# Side-chain swaps in a minibinder for an Enterococcus UspA domain

The target, a UspA domain-containing protein from Enterococcus: MSVKRFERILVAVDDSDDSEKAFEYAVMYAKQANGILGIATVMEINRLNVYQVLDVDVLTTEREKAARIAETYRQRAEMNGLTGVEVLLDEGEPGPVIVDDILPRFKGDFLVCGSKSNEKKGLFTIGSQAAYMAKNAPCSVMVVR

The starting design, a 63-residue minibinder: MSKKVEVEEDGHKIKIELEDSGRLEIPIDDDIYVFLNKEDYGSMIPQDPAMKIVYELIERLLQ

The two are predicted to dock like this:
């Protein structure tokens, strides 16, 4: 009986170094399965104060930043030989948005994310968003720091 | 309820947590933590040396 391979791999990325490592693993899994890579980026508008949220130029800048992060990773995935790479942009708290909204829409069967923790290496620490994804995702999860 | 299982290869020890559902919680080095559902055993890519140990454990538990 053949063993199932991850066919639709979702990687959650931002501008952190942990996202770089998570991306490399996600590309590896997608290549081996000849599967589809999804690149998820969540704009955290909750960190904006009320004046920033009402400022169209600030919101546009933040959306463009998230789109550039995702597009940079998509281009790198294509340079690694992947085709059909999907980009999934959304707003809100990354963990809940990825688990409750993006992952079901993408139909991901494997989730890869960074820990977003720069804490001491001798101490096991996973950031709260990564911990949420690990606990609540219906699929297997890899957290990379 | 979960159980902790210790796996050793070439003097390198990995402590794995196994949930009643069959979900594995696998700390790999200081850099990676894998939460692996039972239906995904054998789906992990063996190119990572640390993941080779996990695959060998899974093969022994399943066969």

The site combined a target strand (Val141 to Val144), its neighbouring loops, and a helical face bearing Tyr25, Met28, Tyr29 and Gln32. The binder's fourth strand paired with the target strand through backbone hydrogen bonds, and the loop that followed reached target Phe6 and the helical face. All structures and binding outcomes here were computed, and none was measured.

Each variant was compared with the parent, the best design up to that point.

## R23H, D31A and I45E

Predicted binding was sharply reduced. In the parent, binder Arg23 hydrogen-bonded to the backbone of target Ala134, Asp31 paired with target Arg145 through its backbone, and Ile45 grazed target Gln32. Histidine may be too short to replace arginine, but the variant could not be placed reliably and no swap could be singled out.

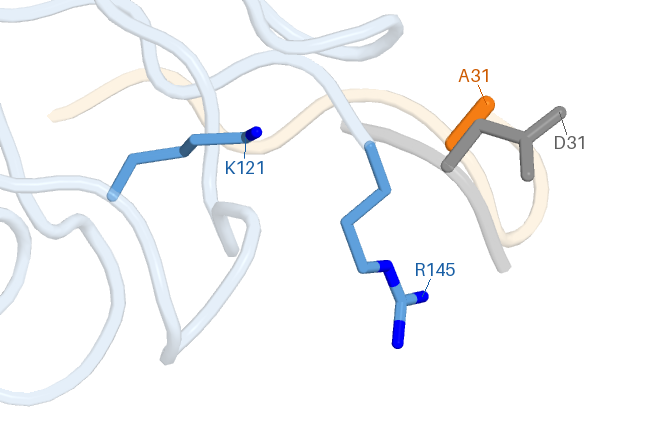
D31A near target Lys121 and Arg145, with the old side chain gray, the new one orange and target residues blue. These views use one predicted model apiece and draw its polar contacts as dashes; some don't hold up in repeat predictions, and the text doesn't count them.

## R23F, D31E and I32S

This variant scored far below the parent, and its binding mode was uncertain. Phenylalanine could not supply binder Arg23's side-chain hydrogen bond, while serine removed much of the nonpolar surface that Ile32 laid against target Tyr25 and Met142. Either loss could have mattered, as could the longer acid at 31.

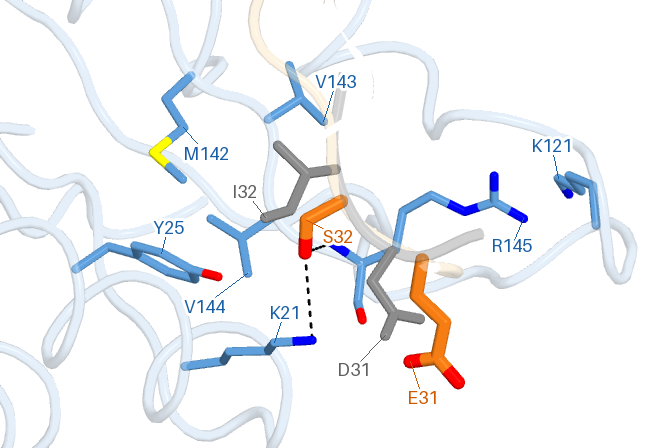
I32S and D31E with target Tyr25, Met142 and Arg145.

## Y33D, I45V and Q47K

Predicted binding was essentially unchanged, and the parent stayed. Binder Tyr33 had rested on target Ile126; Asp33 gave that up but kept the backbone pairing with target Val143 and formed a salt bridge with Arg145. Val45 settled against target Gln32, while Lys47 lost the hydrogen bond Gln47 had made to it. Gains and losses may have cancelled.

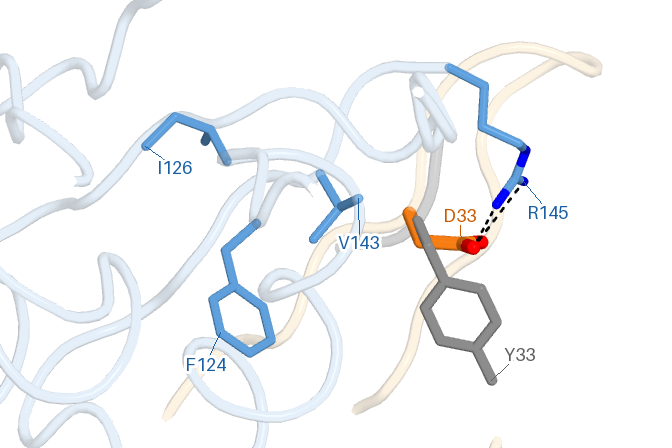
Y33D among target Phe124, Ile126, Val143 and Arg145.

## P27T, I45D and Y55F

These swaps scored about level with the parent and were not kept. Binder positions 27, in the third strand, and 55, in the helix, had no lasting target contact before or after. Asp45 lost isoleucine's slight touch on target Gln32, and the pose shifted at no evident cost.

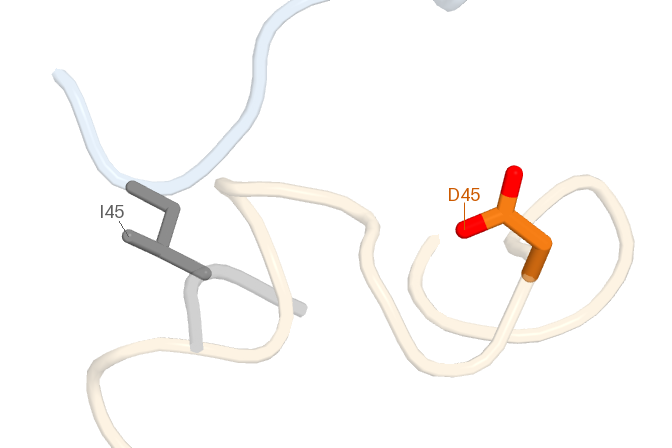
I45D, with the old binder laid onto the new pose and no target residue near enough to draw.

## L36N, Q47E and D48I

Predicted binding was much weaker, and no dependable complex emerged. Binder Leu36 had only brushed target Phe6 and Ser140, while Gln47 and Asp48 hydrogen-bonded to target Gln32 and Tyr25. Isoleucine cannot make such a side-chain bond, and asparagine, which favors strands less than leucine does, may have unsettled the pairing strand.

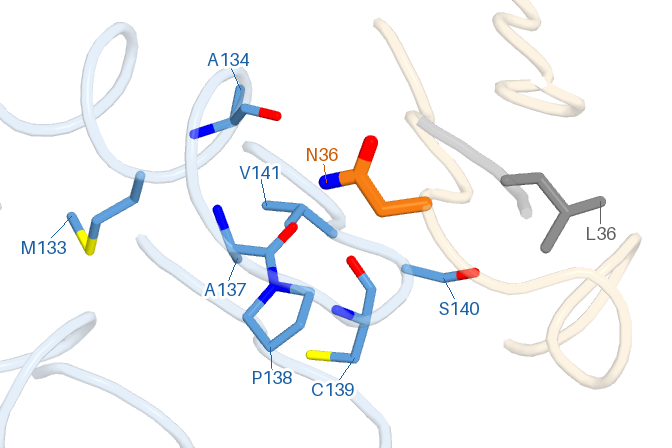
L36N laid onto the parent's pose, near target Cys139, Ser140 and Val141.

## F35H, N37R and M44E

The variant scored below the parent, with its placement left in doubt. Binder Phe35 had lain against target Ala134, Val141 and Val143, and Met44 against Phe6 and Phe110, so polar replacements probably suited both patches poorly. Arginine was also a bulky substitute for Asn37, which hydrogen-bonded to the backbone of target Pro138.

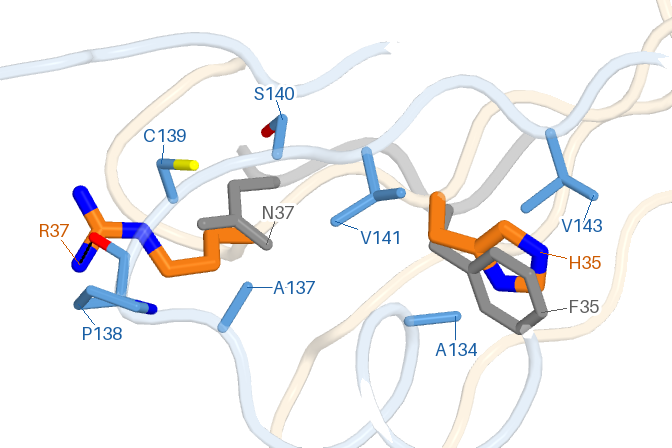
F35H and N37R with target Ala134, Pro138, Ser140 and Val141.

## R23H, D31E and Y33H

Predicted binding fell steeply. No trustworthy pose showed what became of binder Arg23's bond to target Ala134 or Tyr33's contact with Ile126. This was another large loss in which positions 23 and 31 changed together, so their effects stayed entangled.

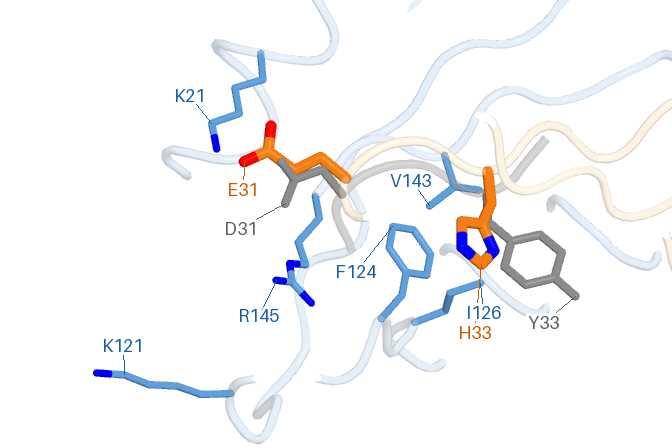
Y33H and D31E near target Phe124, Ile126 and Arg145.

## Y33F, M44L and M51D

Predicted binding improved, and this variant became the parent. Binder Phe33 kept tyrosine's contacts with target Ile126 and Val143 and added Phe124, a nonpolar setting that plausibly suited a ring without a hydroxyl. Leu44 only skimmed target Phe6 and Tyr29, giving up methionine's closer fit, and helix position 51 remained out of contact.

Elsewhere, binder Arg23 gained a hydrogen bond to the backbone of target Cys139, Asn37 met the same residue, and Ile45's backbone bonded to target Tyr29. The gain could not be assigned to one swap.

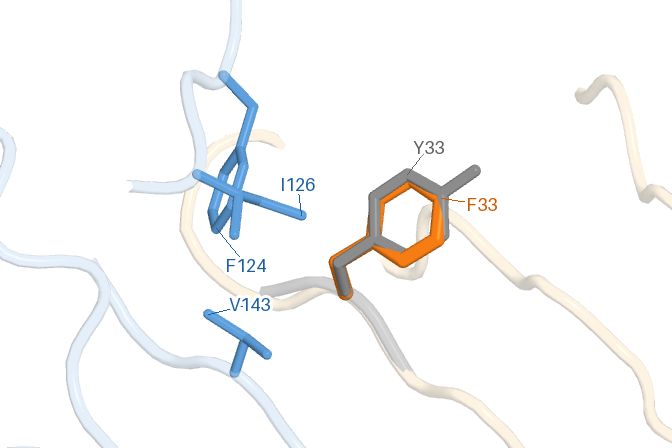
Y33F beside target Phe124, Ile126 and Val143.

## D31V, I32L and L44E

The result scored far below the new parent and had no reliable pose. Valine removed a salt bridge that binder Asp31 made with target Arg145 in this parent. Leucine reshaped the side chain facing target Tyr25 and Met142, and Glu44 brought charge to a position near the rings of target Phe6 and Tyr29.

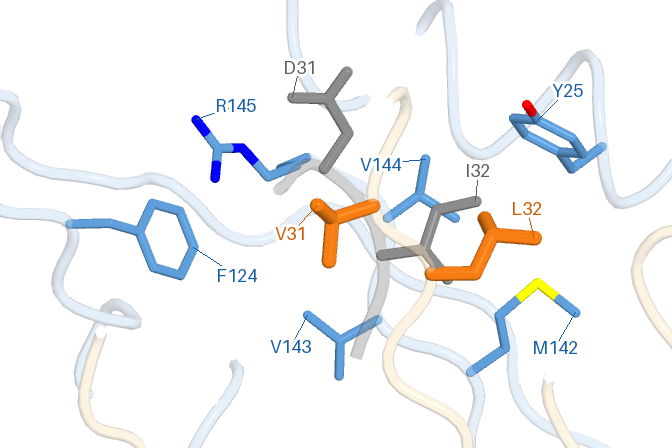
I32L and D31V with target Tyr25, Met142 and Arg145.

## D30R, V34Y and L36Y

Here predicted binding was greatly reduced, and the complex was poorly defined. Binder Val34 had fitted against target Met142, with Leu36 near Phe6, so two tyrosines may have crowded that face of the strand. Arg30 also put positive charge where the binder's backbone had bonded to target Arg145.

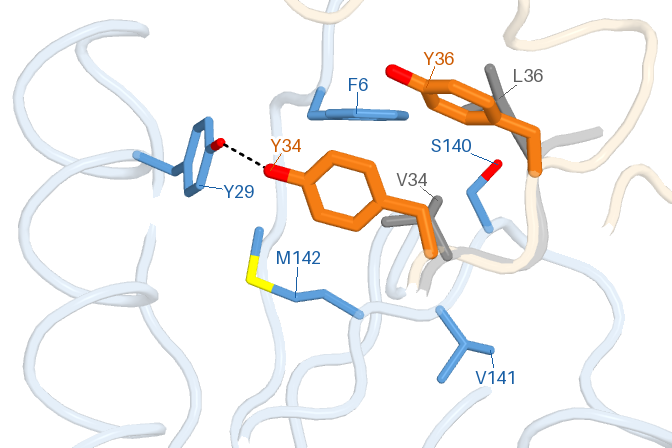
V34Y and L36Y near target Phe6, Tyr29 and Met142.

## V34M, N37F and D40N

Predicted binding was far weaker, with no convincing placement. Binder Asp40 had formed a salt bridge with target Lys4 and a hydrogen bond with Ser140; neutral asparagine could not keep the former. Phe37 lacked the amide that bonded to target Pro138, and Met34 lengthened the side chain facing target Met142.

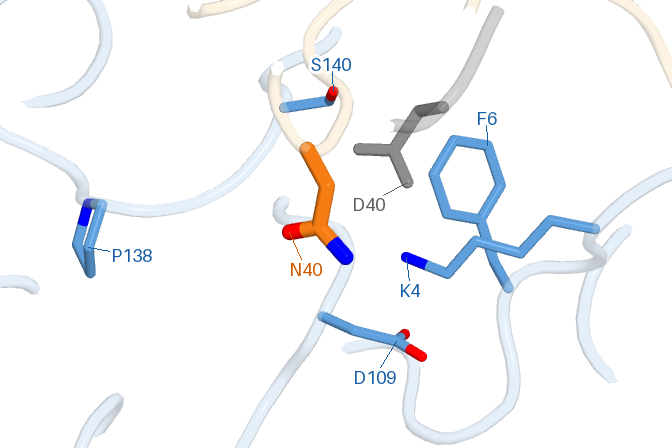
D40N laid onto the parent's pose, with target Lys4, Phe6 and Ser140.

## R23V, D31Y and F35M

This combination scored well below the parent, a large loss with an unresolved pose. It removed binder Arg23's bonds to the backbone of target Ala134 and Cys139, Asp31's charge beside target Arg145, and Phe35's ring from the nonpolar patch around target Val141. Any of these could have contributed.

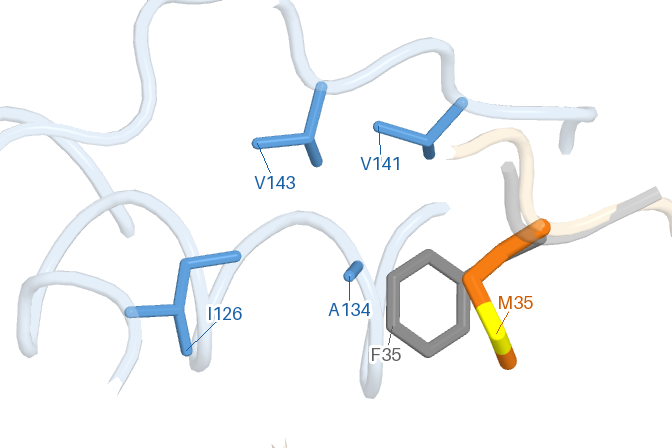
F35M with target Ile126, Ala134, Val141 and Val143.

## P27V, G42S and P49D

Predicted binding was stronger, and all three swaps were carried forward. Binder positions 27 and 49 made no persistent target contact in either design, and Ser42, like glycine, only grazed target Val3 and Lys4.

Binder Asp40 and Leu44 drew closer to target Ser140 and Tyr29 respectively, while Phe33 lost Phe124 and Phe35 lost Ile126 and Val143. These contacts did not clearly explain the gain. Valine may have supported the third strand better than proline, which lacks a backbone NH.

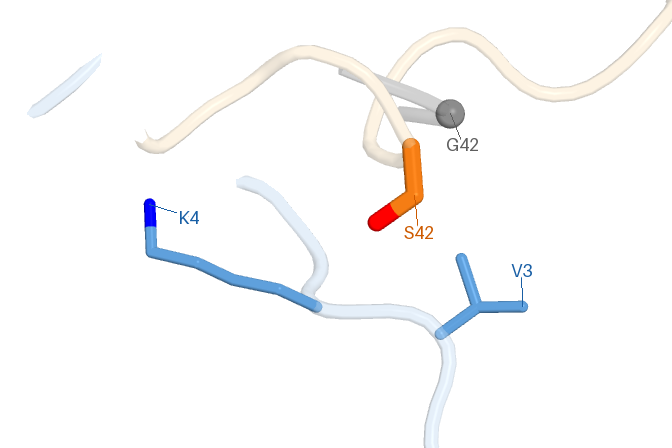
G42S beside target Val3 and Lys4.

## D30W, F35L and I45V

Predicted binding was reduced. Binder Trp30 kept the backbone bond to target Arg145 and added contact with Gly122 and Leu123, and Phe33 gained contact with Phe124 and Val143. However, Leu35 lost phenylalanine's side-chain contact with target Val141, Val45 lost isoleucine's with Arg5 and Gln32, and Asp40 loosened against Ser140. The smaller side chains may have cost more than tryptophan added.

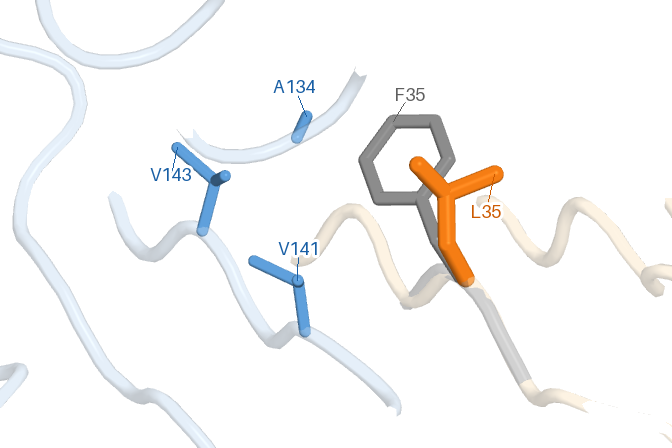
F35L with target Ala134, Val141 and Val143.

## R23Y, D30E and N37T

The variant scored below the parent. Binder Tyr23 bonded to the backbone of target Ala137 in place of Ala134 and Cys139. Thr37 kept the backbone bond to target Ser140 and touched Cys139 but lost Pro138, while Glu30 preserved the bond to Arg145. The pose shifted and binder Ser43 lost target Lys4 and Phe6, suggesting that the original polar side chains helped to position the binder.

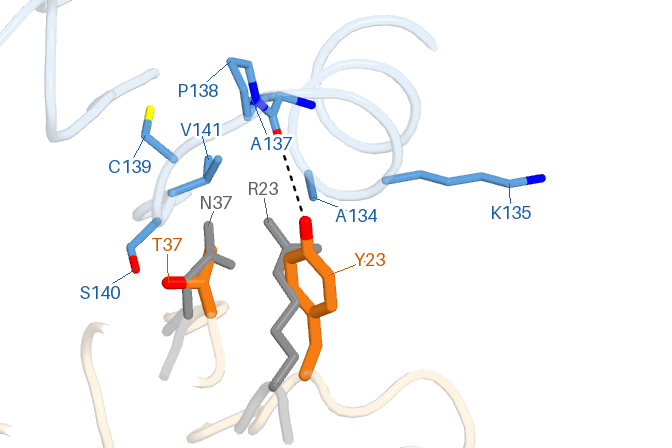
R23Y and N37T beside the target stretch from Ala134 to Val141.

## F35S, L36N and L44Y

Predicted binding dropped heavily, leaving no credible pose. Serine could hardly cover target Ala134 and Val141 as binder Phe35 had, and Tyr44 enlarged a side chain already against target Tyr29. L36N again appeared in a large loss, though it was never tested alone.

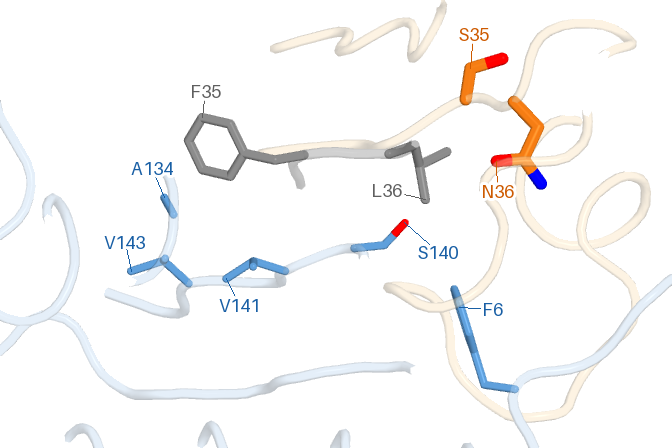
F35S and L36N laid onto the parent's pose, near target Phe6, Ala134 and Val141.

## I16V, Q47E and D48N

This variant scored above the parent and replaced it. Binder Glu47 kept glutamine's contact with target Met28 but lost the hydrogen bond to Gln32. Position 16, in the second strand, and position 48 lacked steady target contacts both before and after.

Binder Ile45 gained contact with target Met28 and Tyr29, including a backbone hydrogen bond to the latter, as Leu44 eased away from it. The benefit may therefore have come from a better-seated loop. Q47E had also been in an earlier large loss, which evidently depended on its context.

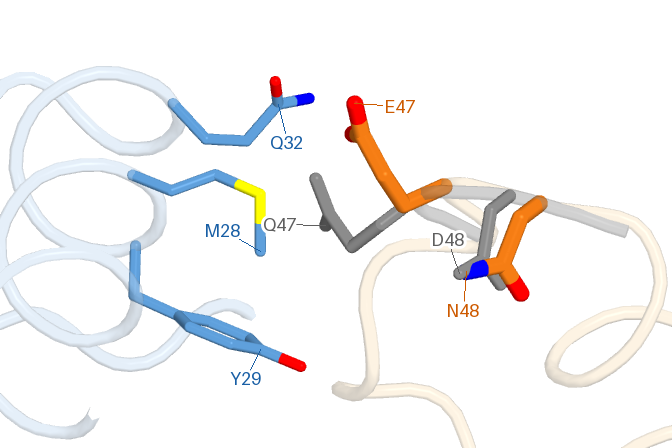
Q47E and D48N near target Met28, Tyr29 and Gln32.

## F33I, S43W and L44Y

Predicted binding was weaker. Binder Ile33 kept the pairing with target Val143 but traded Ile126 for Phe124. Trp43 retained target Phe6 and reached Tyr29, losing serine's bond to the Lys4 backbone. Tyr44 met target Val3 and bonded to Tyr29 through its backbone, and Ser42 gained contacts at the target's N-terminus. Yet binder Ile45 lost Met28 and Tyr29, so the large rings may have displaced a more useful arrangement.

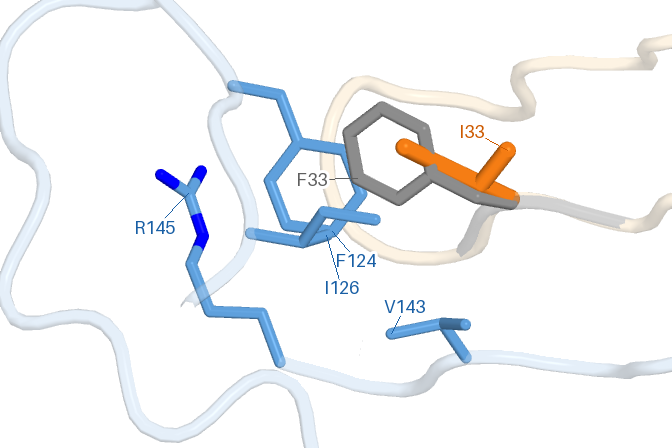
F33I among target Phe124, Ile126, Val143 and Arg145.

## The best design and what the target wants

The best design carried I16V, P27V, Y33F, G42S, M44L, Q47E, D48N, P49D and M51D. It scored far above the start, with a confidently predicted interface.

Its sequence: MSKKVEVEEDGHKIKVELEDSGRLEIVIDDDIFVFLNKEDYSSLIPENDADKIVYELIERLLQ

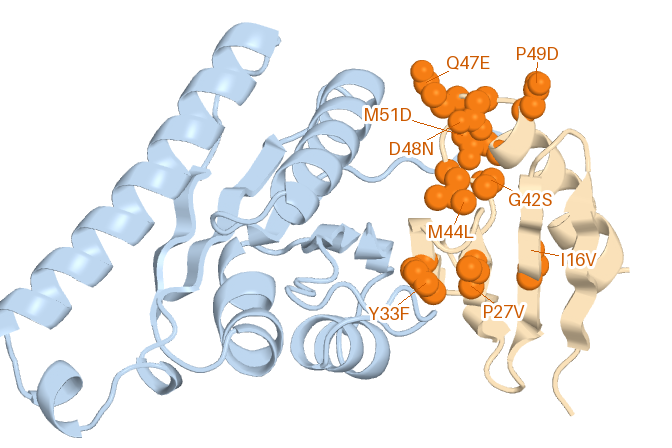
The final complex, with the target pale blue, the binder pale orange and the side chains changed from the start as orange spheres.

Because swaps always came in groups, single-position preferences remain inferences. The predictions favor a binder strand whose residues 31, 33 and 35 pair with target Arg145, Val143 and Val141. Along it, they favor compact, branched Ile32 and Val34 against target Met142, and Phe35 over Ala134 and Val141. Position 33 was more permissive, with phenylalanine against target Ile126 in the best design.

Around the strand, the predictions favor Arg23 and Asn37 bonding to exposed target backbone, Asp31 beside Arg145, and Asp40 beside Lys4 and Ser140. In the binder loop, they favor a small polar Ser43 near target Lys4 and Phe6, and a nonpolar Ile45 against Met28, Tyr29 and Gln32.

Every variant that replaced Arg23, Asp31, Ile32, Val34, Phe35, Leu36, Asn37 or Asp40 scored below its parent, as did those with glutamate or tyrosine at 44. The predictions favor avoiding those changes and leaving the core intact while tuning the loop and the positions behind the interface.